The target is a NIPSNAP domain-containing protein from Pseudomonadota. Its site is an almost entirely helical surface that mixes hydrophobic and charged side chains, and the binder is a nanobody.

Target sequence: MIVDQRIYTLHPGKVPEWVAAMTNGGFAIQQPVLGRCMGYYVSEFGPLNQIVHLWGYDSLEDRAARRAELRSIPAWNEIRDQLMPAVHHQENRLLLPADFAKPAAWGVR

Starting nanobody: EVQLLESGGGEVQPGGSLRLSCAASGFTFSSRSMSWYRQAPGKQREWVSTISPRGKTFYAESVKGRFTISRDNAKNTLYLQMSSLRAEDTAVYYCATPHIIEDGQYDTRYIYWGQGTLVTVKP

This is the structural model for those sequences.
């Protein structure tokens, strides 16, 4: 089991546009395809203009397959093309759940 | 060679139903996202619906609640069940799948298309 923590730093003023696009259809596509949203946040303090979102997968292979499936969906690609110009910088971390804190409800996928 | 062949189009009264089929060959159907598009006269081809290999379904807002996409992997066949049809649904309907490039990733700039099947909604 792995967690992909993604951190997107957007250009100033672009967070509301990101949130609007995801609210108006983007998340409804992304979540069922990727399966496990562990959290989806905007920054309030510290580095500003960030979207932080976390996705759980069974393996790196599962992650690769689900992400490829997402990119096969025309409506998602339209939203992605709208949003990617807002991204200044992006990074991710591969995380492993600590055994003492593994979610009991890892989620049905 | 990827081949997609649509069938099931025809004339129908408003409020009526049709079921479109697409026979697929030349690729591993069960591992592929499959889509329906449509093109009305004088308009651009527009996306209608997609079903993923894992069975997740997505619909254009204009058809949500009225159209149902499904697949039968044993028969290599894609379906579109259309109900509550309206005049604006009149179009040529196309079965489609994106080209797969290296590492099994999709390249949506290159799409394989069927020949299309005409759906006409008449008063």
């Amino acid at each position: 089991m792995i967690v992909d923590q993604r951190i997107y730093t957007l250009h100033p003023g672009k967070v509301p546009e990101w949130v609007a696009a995801m609210t108006n259809g983007g998340f409804a596509i992304q979540q069922p395809v990727l399966g496990r949203c562990m959290g989806y946040y905007v920054s309030e303090f510290g580095p500003l203009n960030q979207i932080v979102h976390l996705w759980g997968y069974d393996s790196l292979e599962d992650r690769a397959a689900r992400r490829a499936e997402l990119r096969s969906i025309p409506a998602w690609n339209e939203i992605r093309d709208q949003l990617m110009p807002a991204v200044h910088h992006q990074e991710n971390r591969l995380l492993l759940p600590a055994d003492f804190a593994k979610p009991a409800a890892w989620g049905v996928r | 060679e990827v081949q997609l062949l649509e069938s099931g189009g025809g004339e129908v009264q408003p409020g009526g139903s049709l079921r479109l089929s697409c026979a697929a060959s030349g690729f591993t159907f069960s591992s592929r996202s499959m889509s329906w598009y449509r093109q009305a006269p004088g308009k651009q081809r527009e996306w209608v619906s997609t079903i993923s290999p894992r069975g997740k379904t997505f619909y254009a807002e204009s058809v949500k609640g009225r159209f149902t996409i499904s697949r039968d992997n044993a028969k290599n066949t894609l379906y579109l069940q259309m109900s509550s049809l309206r005049a604006e649904d009149t179009a040529v309907y196309y079965c489609a799948t994106p080209h797969i490039i290296e590492d099994g990733q999709y390249d949506t700039r290159y799409i394989y298309w069927g020949q299309g099947t005409l759906v006409t909604v008449k008063p």

All structures and all effects of sequence changes described here are computational predictions, not measurements. Numbering is sequential along each chain and follows no antibody scheme, and residues belong to the nanobody unless marked as the target's. Each mutant is built on and compared with the best design so far, called the reference.

## Mutant 1

S33->Y replaces a CDR1 serine that hydrogen-bonds to target S72. Predicted binding under this change is severely impaired. No reliable pose emerges, possibly because a ring cannot fit where the small serine sits.

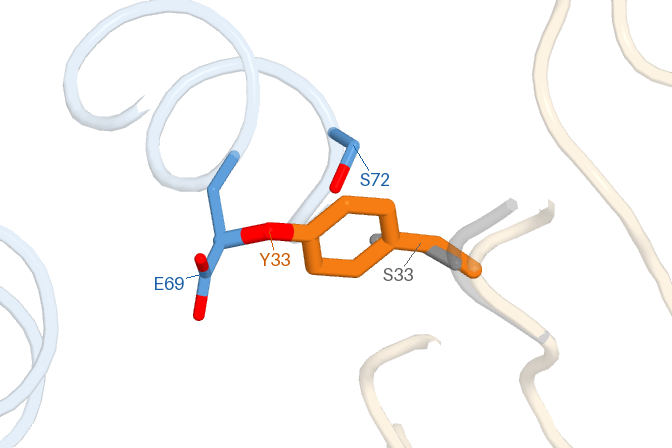
S33->Y beside target E69 and S72, with the old side chain gray, the new one orange and target residues blue. In every panel, a dashed line is a polar contact in that particular model; the text follows the consensus of the predictions, so the two can differ.

## Mutant 2

S33->R, S52->R and Y106->H alter the serines bonded to target S72 and E69, and a CDR3 tyrosine lying against target A68 and S72. Together they are expected to weaken the complex greatly. The arginines may crowd the interface, although no single change can be blamed.

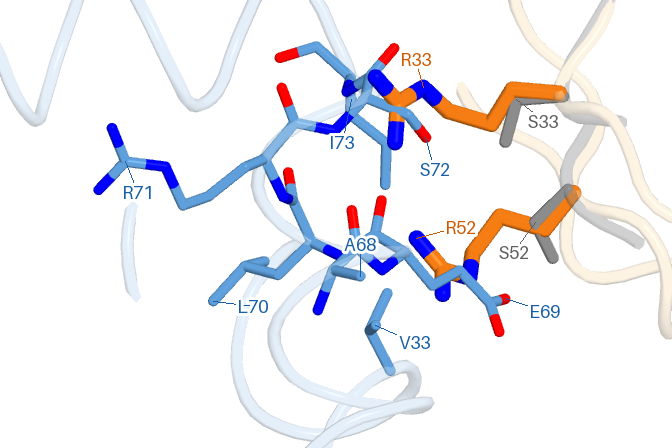
S33->R and S52->R, overlaid on the reference pose, with target E69, S72 and I73.

## Mutant 3

S35->D changes a CDR1 residue grazing target P74. In CDR2, K56->N and F58->Y change residues resting on target P32 and on target I29, V33 and I73, respectively. The computed result is a loss of binding relative to the reference. The pose is uncertain, and the three effects cannot be separated.

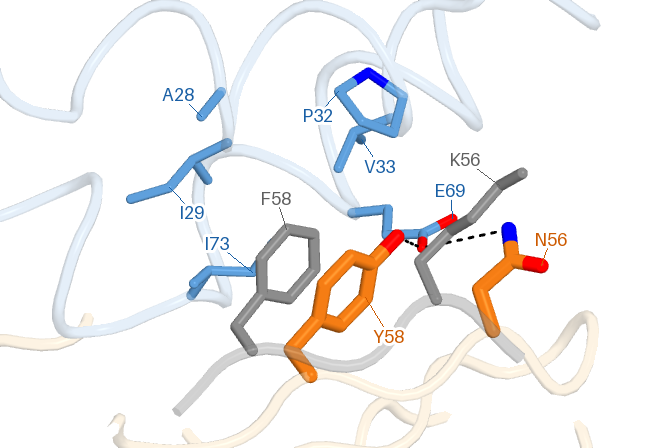
F58->Y and K56->N near target I29, P32, V33 and I73.

## Mutant 4

S33->T, P53->Y and Y106->F affect contacts with target S72, E69, and the A68 and S72 pair, respectively. Predicted affinity falls steeply. No dependable pose shows whether added bulk or the missing tyrosine hydroxyl matters more.

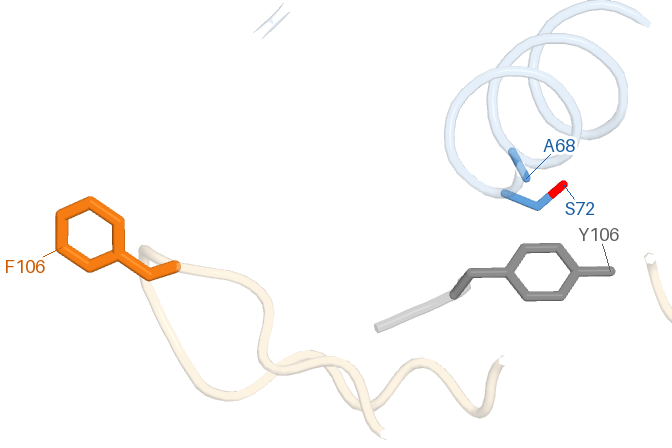
Y106->F, overlaid on the reference pose, with target A68 and S72.

## Mutant 5

R54->I removes a CDR2 arginine that lies against target E69 but near the like charges of target R66 and R109. Modelled binding is badly impaired. The nanobody has no clear placement, which suggests that a long, positive side chain near the glutamate is worth any repulsion.

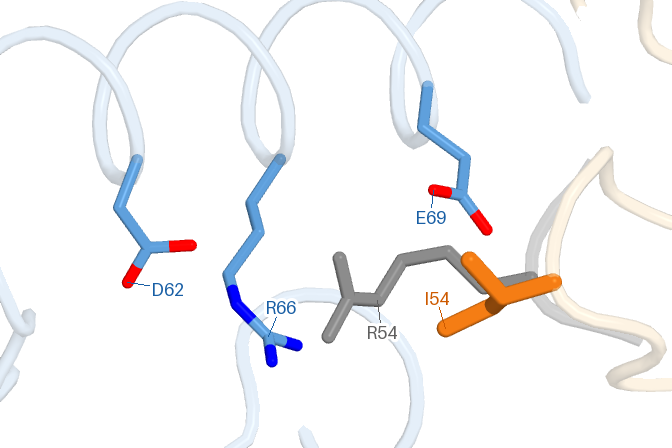
R54->I, overlaid on the reference pose, with target D62, R66 and E69.

## Mutant 6

T108->Y enlarges a CDR3 residue that only brushes target R71 and N77. The change is expected to weaken the complex. Its new contacts are uncertain, but the ring may be too bulky here.

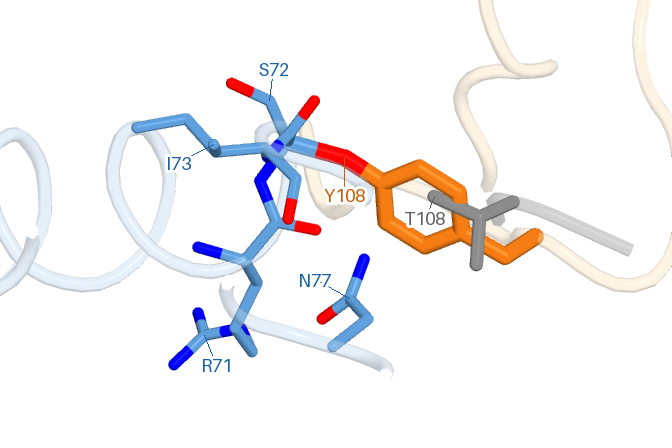
T108->Y near target R71, S72 and N77.

## Mutant 7

K56->P replaces the CDR2 lysine resting on target P32. The predicted result is a gain in binding, and this mutant becomes the reference. Proline keeps that contact, while T50 loses its contact with target P74. The benefit may come from stiffening the loop or shedding a positive charge.

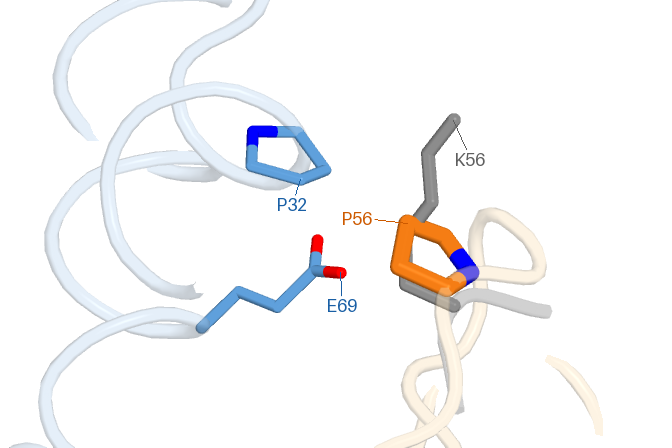
K56->P near target P32 and E69.

## Mutant 8

T108->V changes the threonine that now skims target R71, S72 and N77. Computed affinity drops sharply, leaving no trustworthy pose. Valine has nearly the same shape but no hydroxyl, so polarity probably matters here.

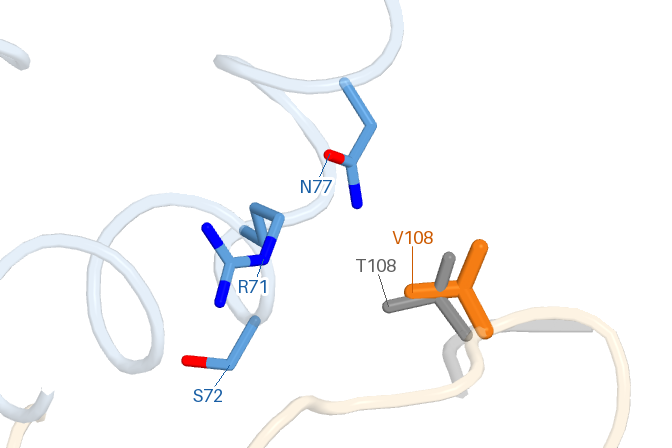
T108->V near target R71, S72 and N77.

## Mutant 9

P53->I, R54->T and Y106->W replace the proline against target E69, the arginine now salt-bridged to target D62 and E69, and the tyrosine over target A68 and S72. Predicted binding is greatly impaired. Threonine cannot form those salt bridges, which is one plausible cause among several.

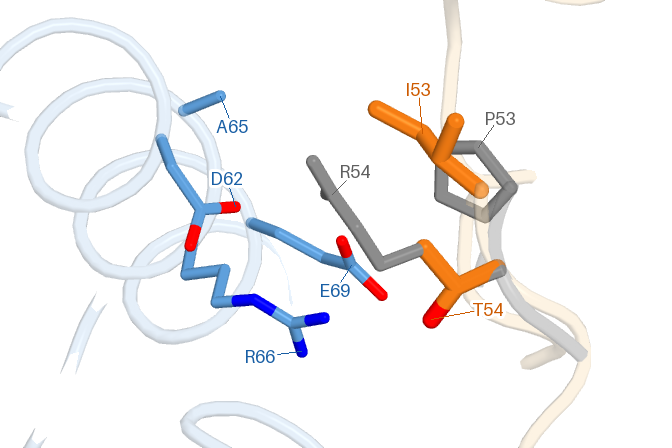
R54->T and P53->I, overlaid on the reference pose, with target D62, R66 and E69.

## Mutant 10

G104->W replaces a CDR3 glycine in marginal contact with target A68. It is expected to weaken the complex severely. The contacts do not explain this, although the loop may need glycine's backbone freedom.

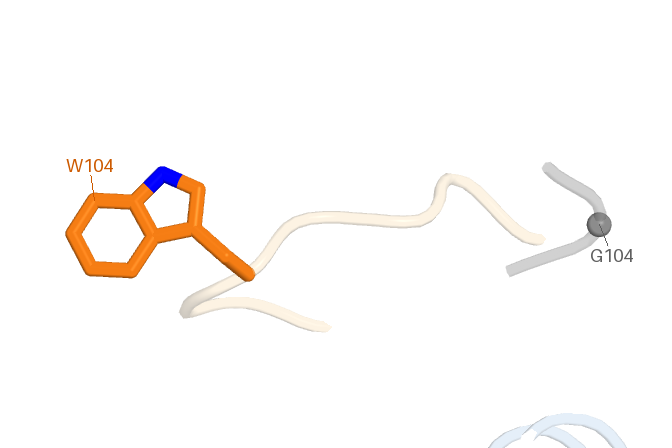
G104->W, overlaid on the reference pose, with no target residue close enough to draw.

## Mutant 11

Y106->H alone changes the ring covering target A68 and S72. The modelled result is a loss of binding. Histidine makes no lasting target contact. Elsewhere T50 regains target P74, and E102 and D107 form salt bridges with target R71, apparently without making up for the lost packing.

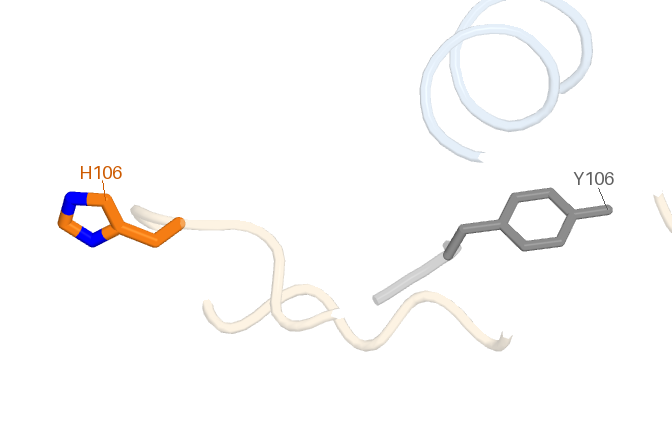
Y106->H, with the reference overlaid on the new pose and no target residue close enough to draw.

## Mutant 12

R54->Q, F58->L and Y106->R replace the arginine paired with target D62 and E69, the ring on target I29, V33 and I73, and the ring on target A68 and S72. Predicted affinity goes far down. No credible pose remains, perhaps because three anchors are disturbed at once.

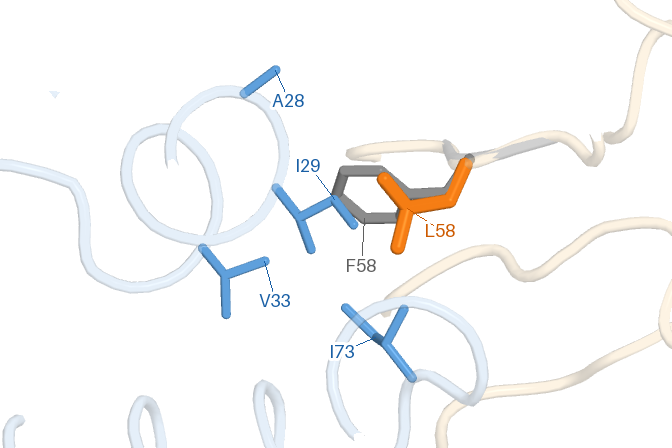
F58->L, overlaid on the reference pose, with target I29, V33 and I73.

## Mutant 13

Y106->T puts a short side chain in place of the tyrosine against target A68 and S72. Computed binding is impaired. Like histidine, threonine holds no stable contact, suggesting that a hydroxyl without tyrosine's reach is insufficient.

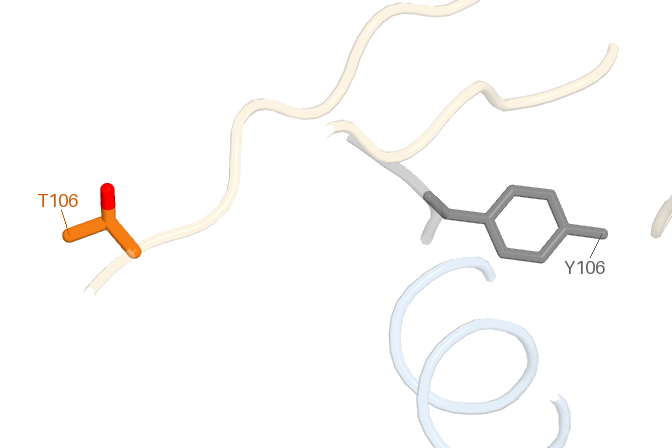
Y106->T, with the reference overlaid on the new pose and no target residue close enough to draw.

## Mutant 14

S33->R, S52->N and F58->L alter the hydrogen-bond partners of target S72 and E69 and the ring on target I29, V33 and I73. The complex is expected to be much weaker. Without a reliable pose, crowding and lost packing cannot be told apart.

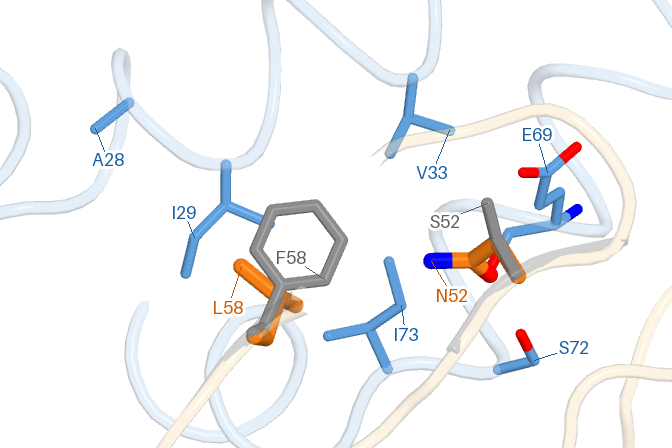
F58->L and S52->N, overlaid on the reference pose, with target I29, V33, E69 and I73.

## Mutant 15

F58->V shrinks the side chain spanning target I29, V33 and I73. The predicted result is a loss of binding relative to the reference. Valine retains target I29 and I73 but misses V33, while W47 and T50 settle against target I73 and T108 against target S72. Covering the whole hydrophobic patch seems to need the larger ring.

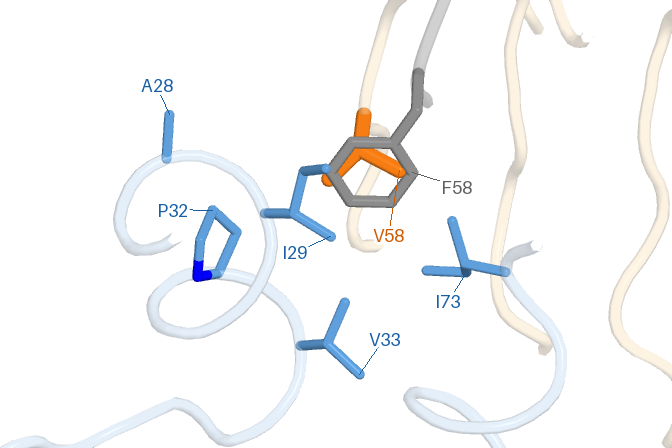
F58->V near target I29, V33 and I73.

## Mutant 16

S52->R replaces the CDR2 serine that touches and hydrogen-bonds to target E69. Modelled affinity falls by a wide margin, and the pose becomes uncertain. Arginine could in principle pair with the glutamate, but probably lacks room.

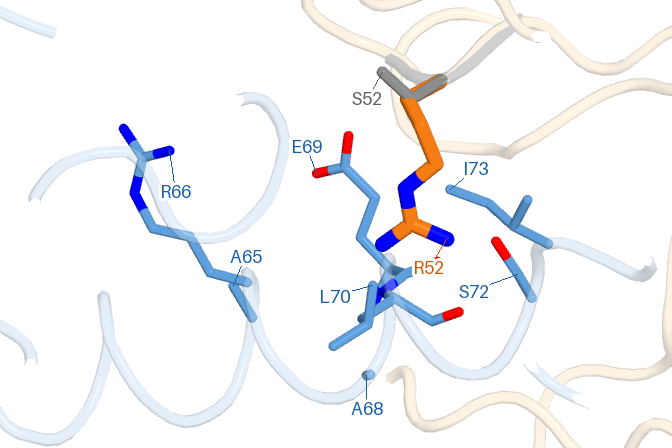
S52->R, overlaid on the reference pose, with target E69, S72 and I73.

## Mutant 17

P56->N, I101->N and T108->Q change the proline on target P32, a CDR3 isoleucine with no persistent target contact, and the threonine skimming target R71, S72 and N77. Predicted binding is improved, and all three changes pass into the reference.

N56 still lies against target P32 and adds a hydrogen bond to its backbone, while Q108 hydrogen-bonds to the backbone of target R71 and S72. N101 makes no steady contact, and T50 again meets target P74. The new bonds from the two amides are a likely explanation, although no change is tested alone.

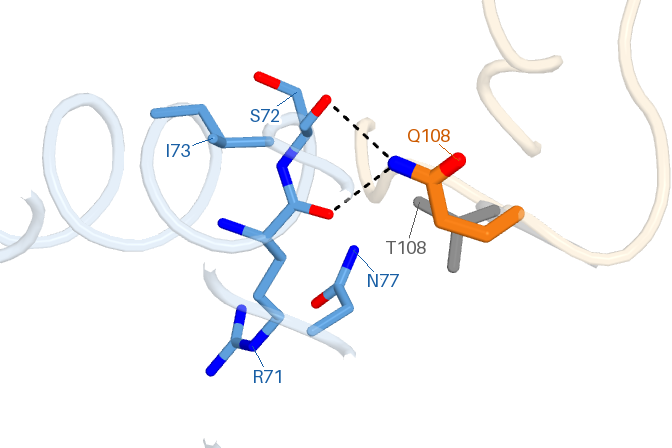
T108->Q near target R71, S72 and N77.

## Mutant 18

S35->I, F58->V and Q105->W replace the serine grazing target P74, the ring on target I29, P32, V33 and I73, and a CDR3 glutamine hydrogen-bonded to target R71. They are expected to weaken the complex greatly. No clear pose results. F58->V is unfavorable alone in an earlier background, and the two bulkier residues may add to its cost.

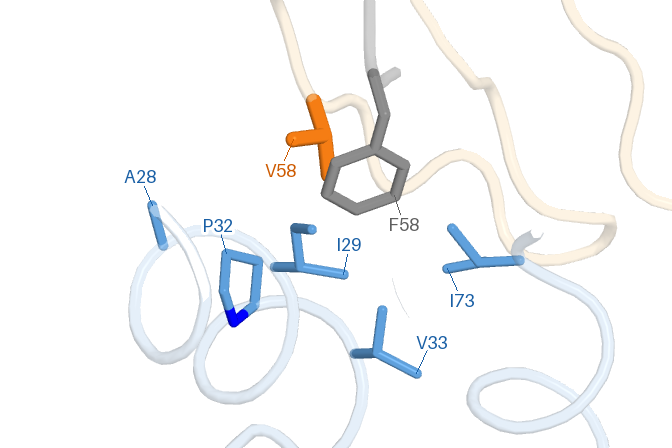
F58->V near target I29, P32, V33 and I73.

## Mutant 19

S52->T adds a methyl group to the serine bonded to target E69. The computed result is a gain in binding over the reference, and the change is kept. Threonine gives up target E69 and rests against target I73, while T50 loses target P74. A small hydrophobic contact may be worth more here than the hydrogen bond.

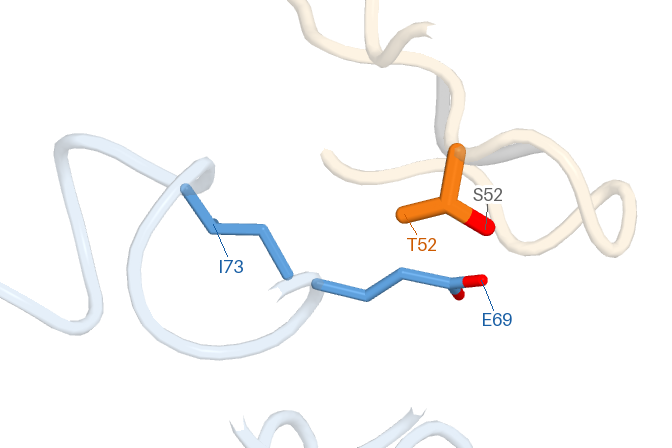
S52->T near target E69 and I73.

## The resulting design

The best design overall is mutant 19, which is predicted to bind far better than the start. It carries S52->T, K56->N, I101->N and T108->Q.

Final nanobody: EVQLLESGGGEVQPGGSLRLSCAASGFTFSSRSMSWYRQAPGKQREWVSTITPRGNTFYAESVKGRFTISRDNAKNTLYLQMSSLRAEDTAVYYCATPHINEDGQYDQRYIYWGQGTLVTVKP

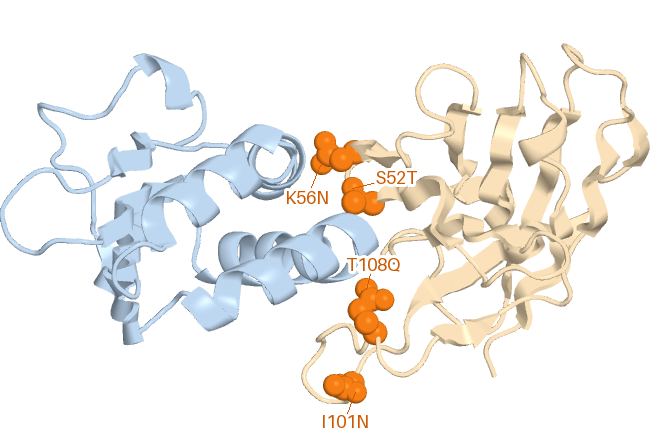
The final complex, with the target pale blue, the nanobody pale orange and side chains that differ from the start as orange spheres.

The predictions favor aromatic cover of this target's nonpolar surfaces: F58 on target I29, P32, V33 and I73, Y106 on target A68 and S72, and the framework residue W47, never varied, on target P74 and A75. Between them, they favor small residues, with S33 bonding to target S72, T52 against target I73 and P53 against target E69. Arginine suits position 54, where it pairs with target D62 and E69. Amides at 56 and 108 reach the target's backbone, although their support comes from a combined change.

The predictions disfavor bulky side chains at 33, 52 and 104, smaller ones at 58 and 106, loss of the arginine at 54, and valine or tyrosine at 108.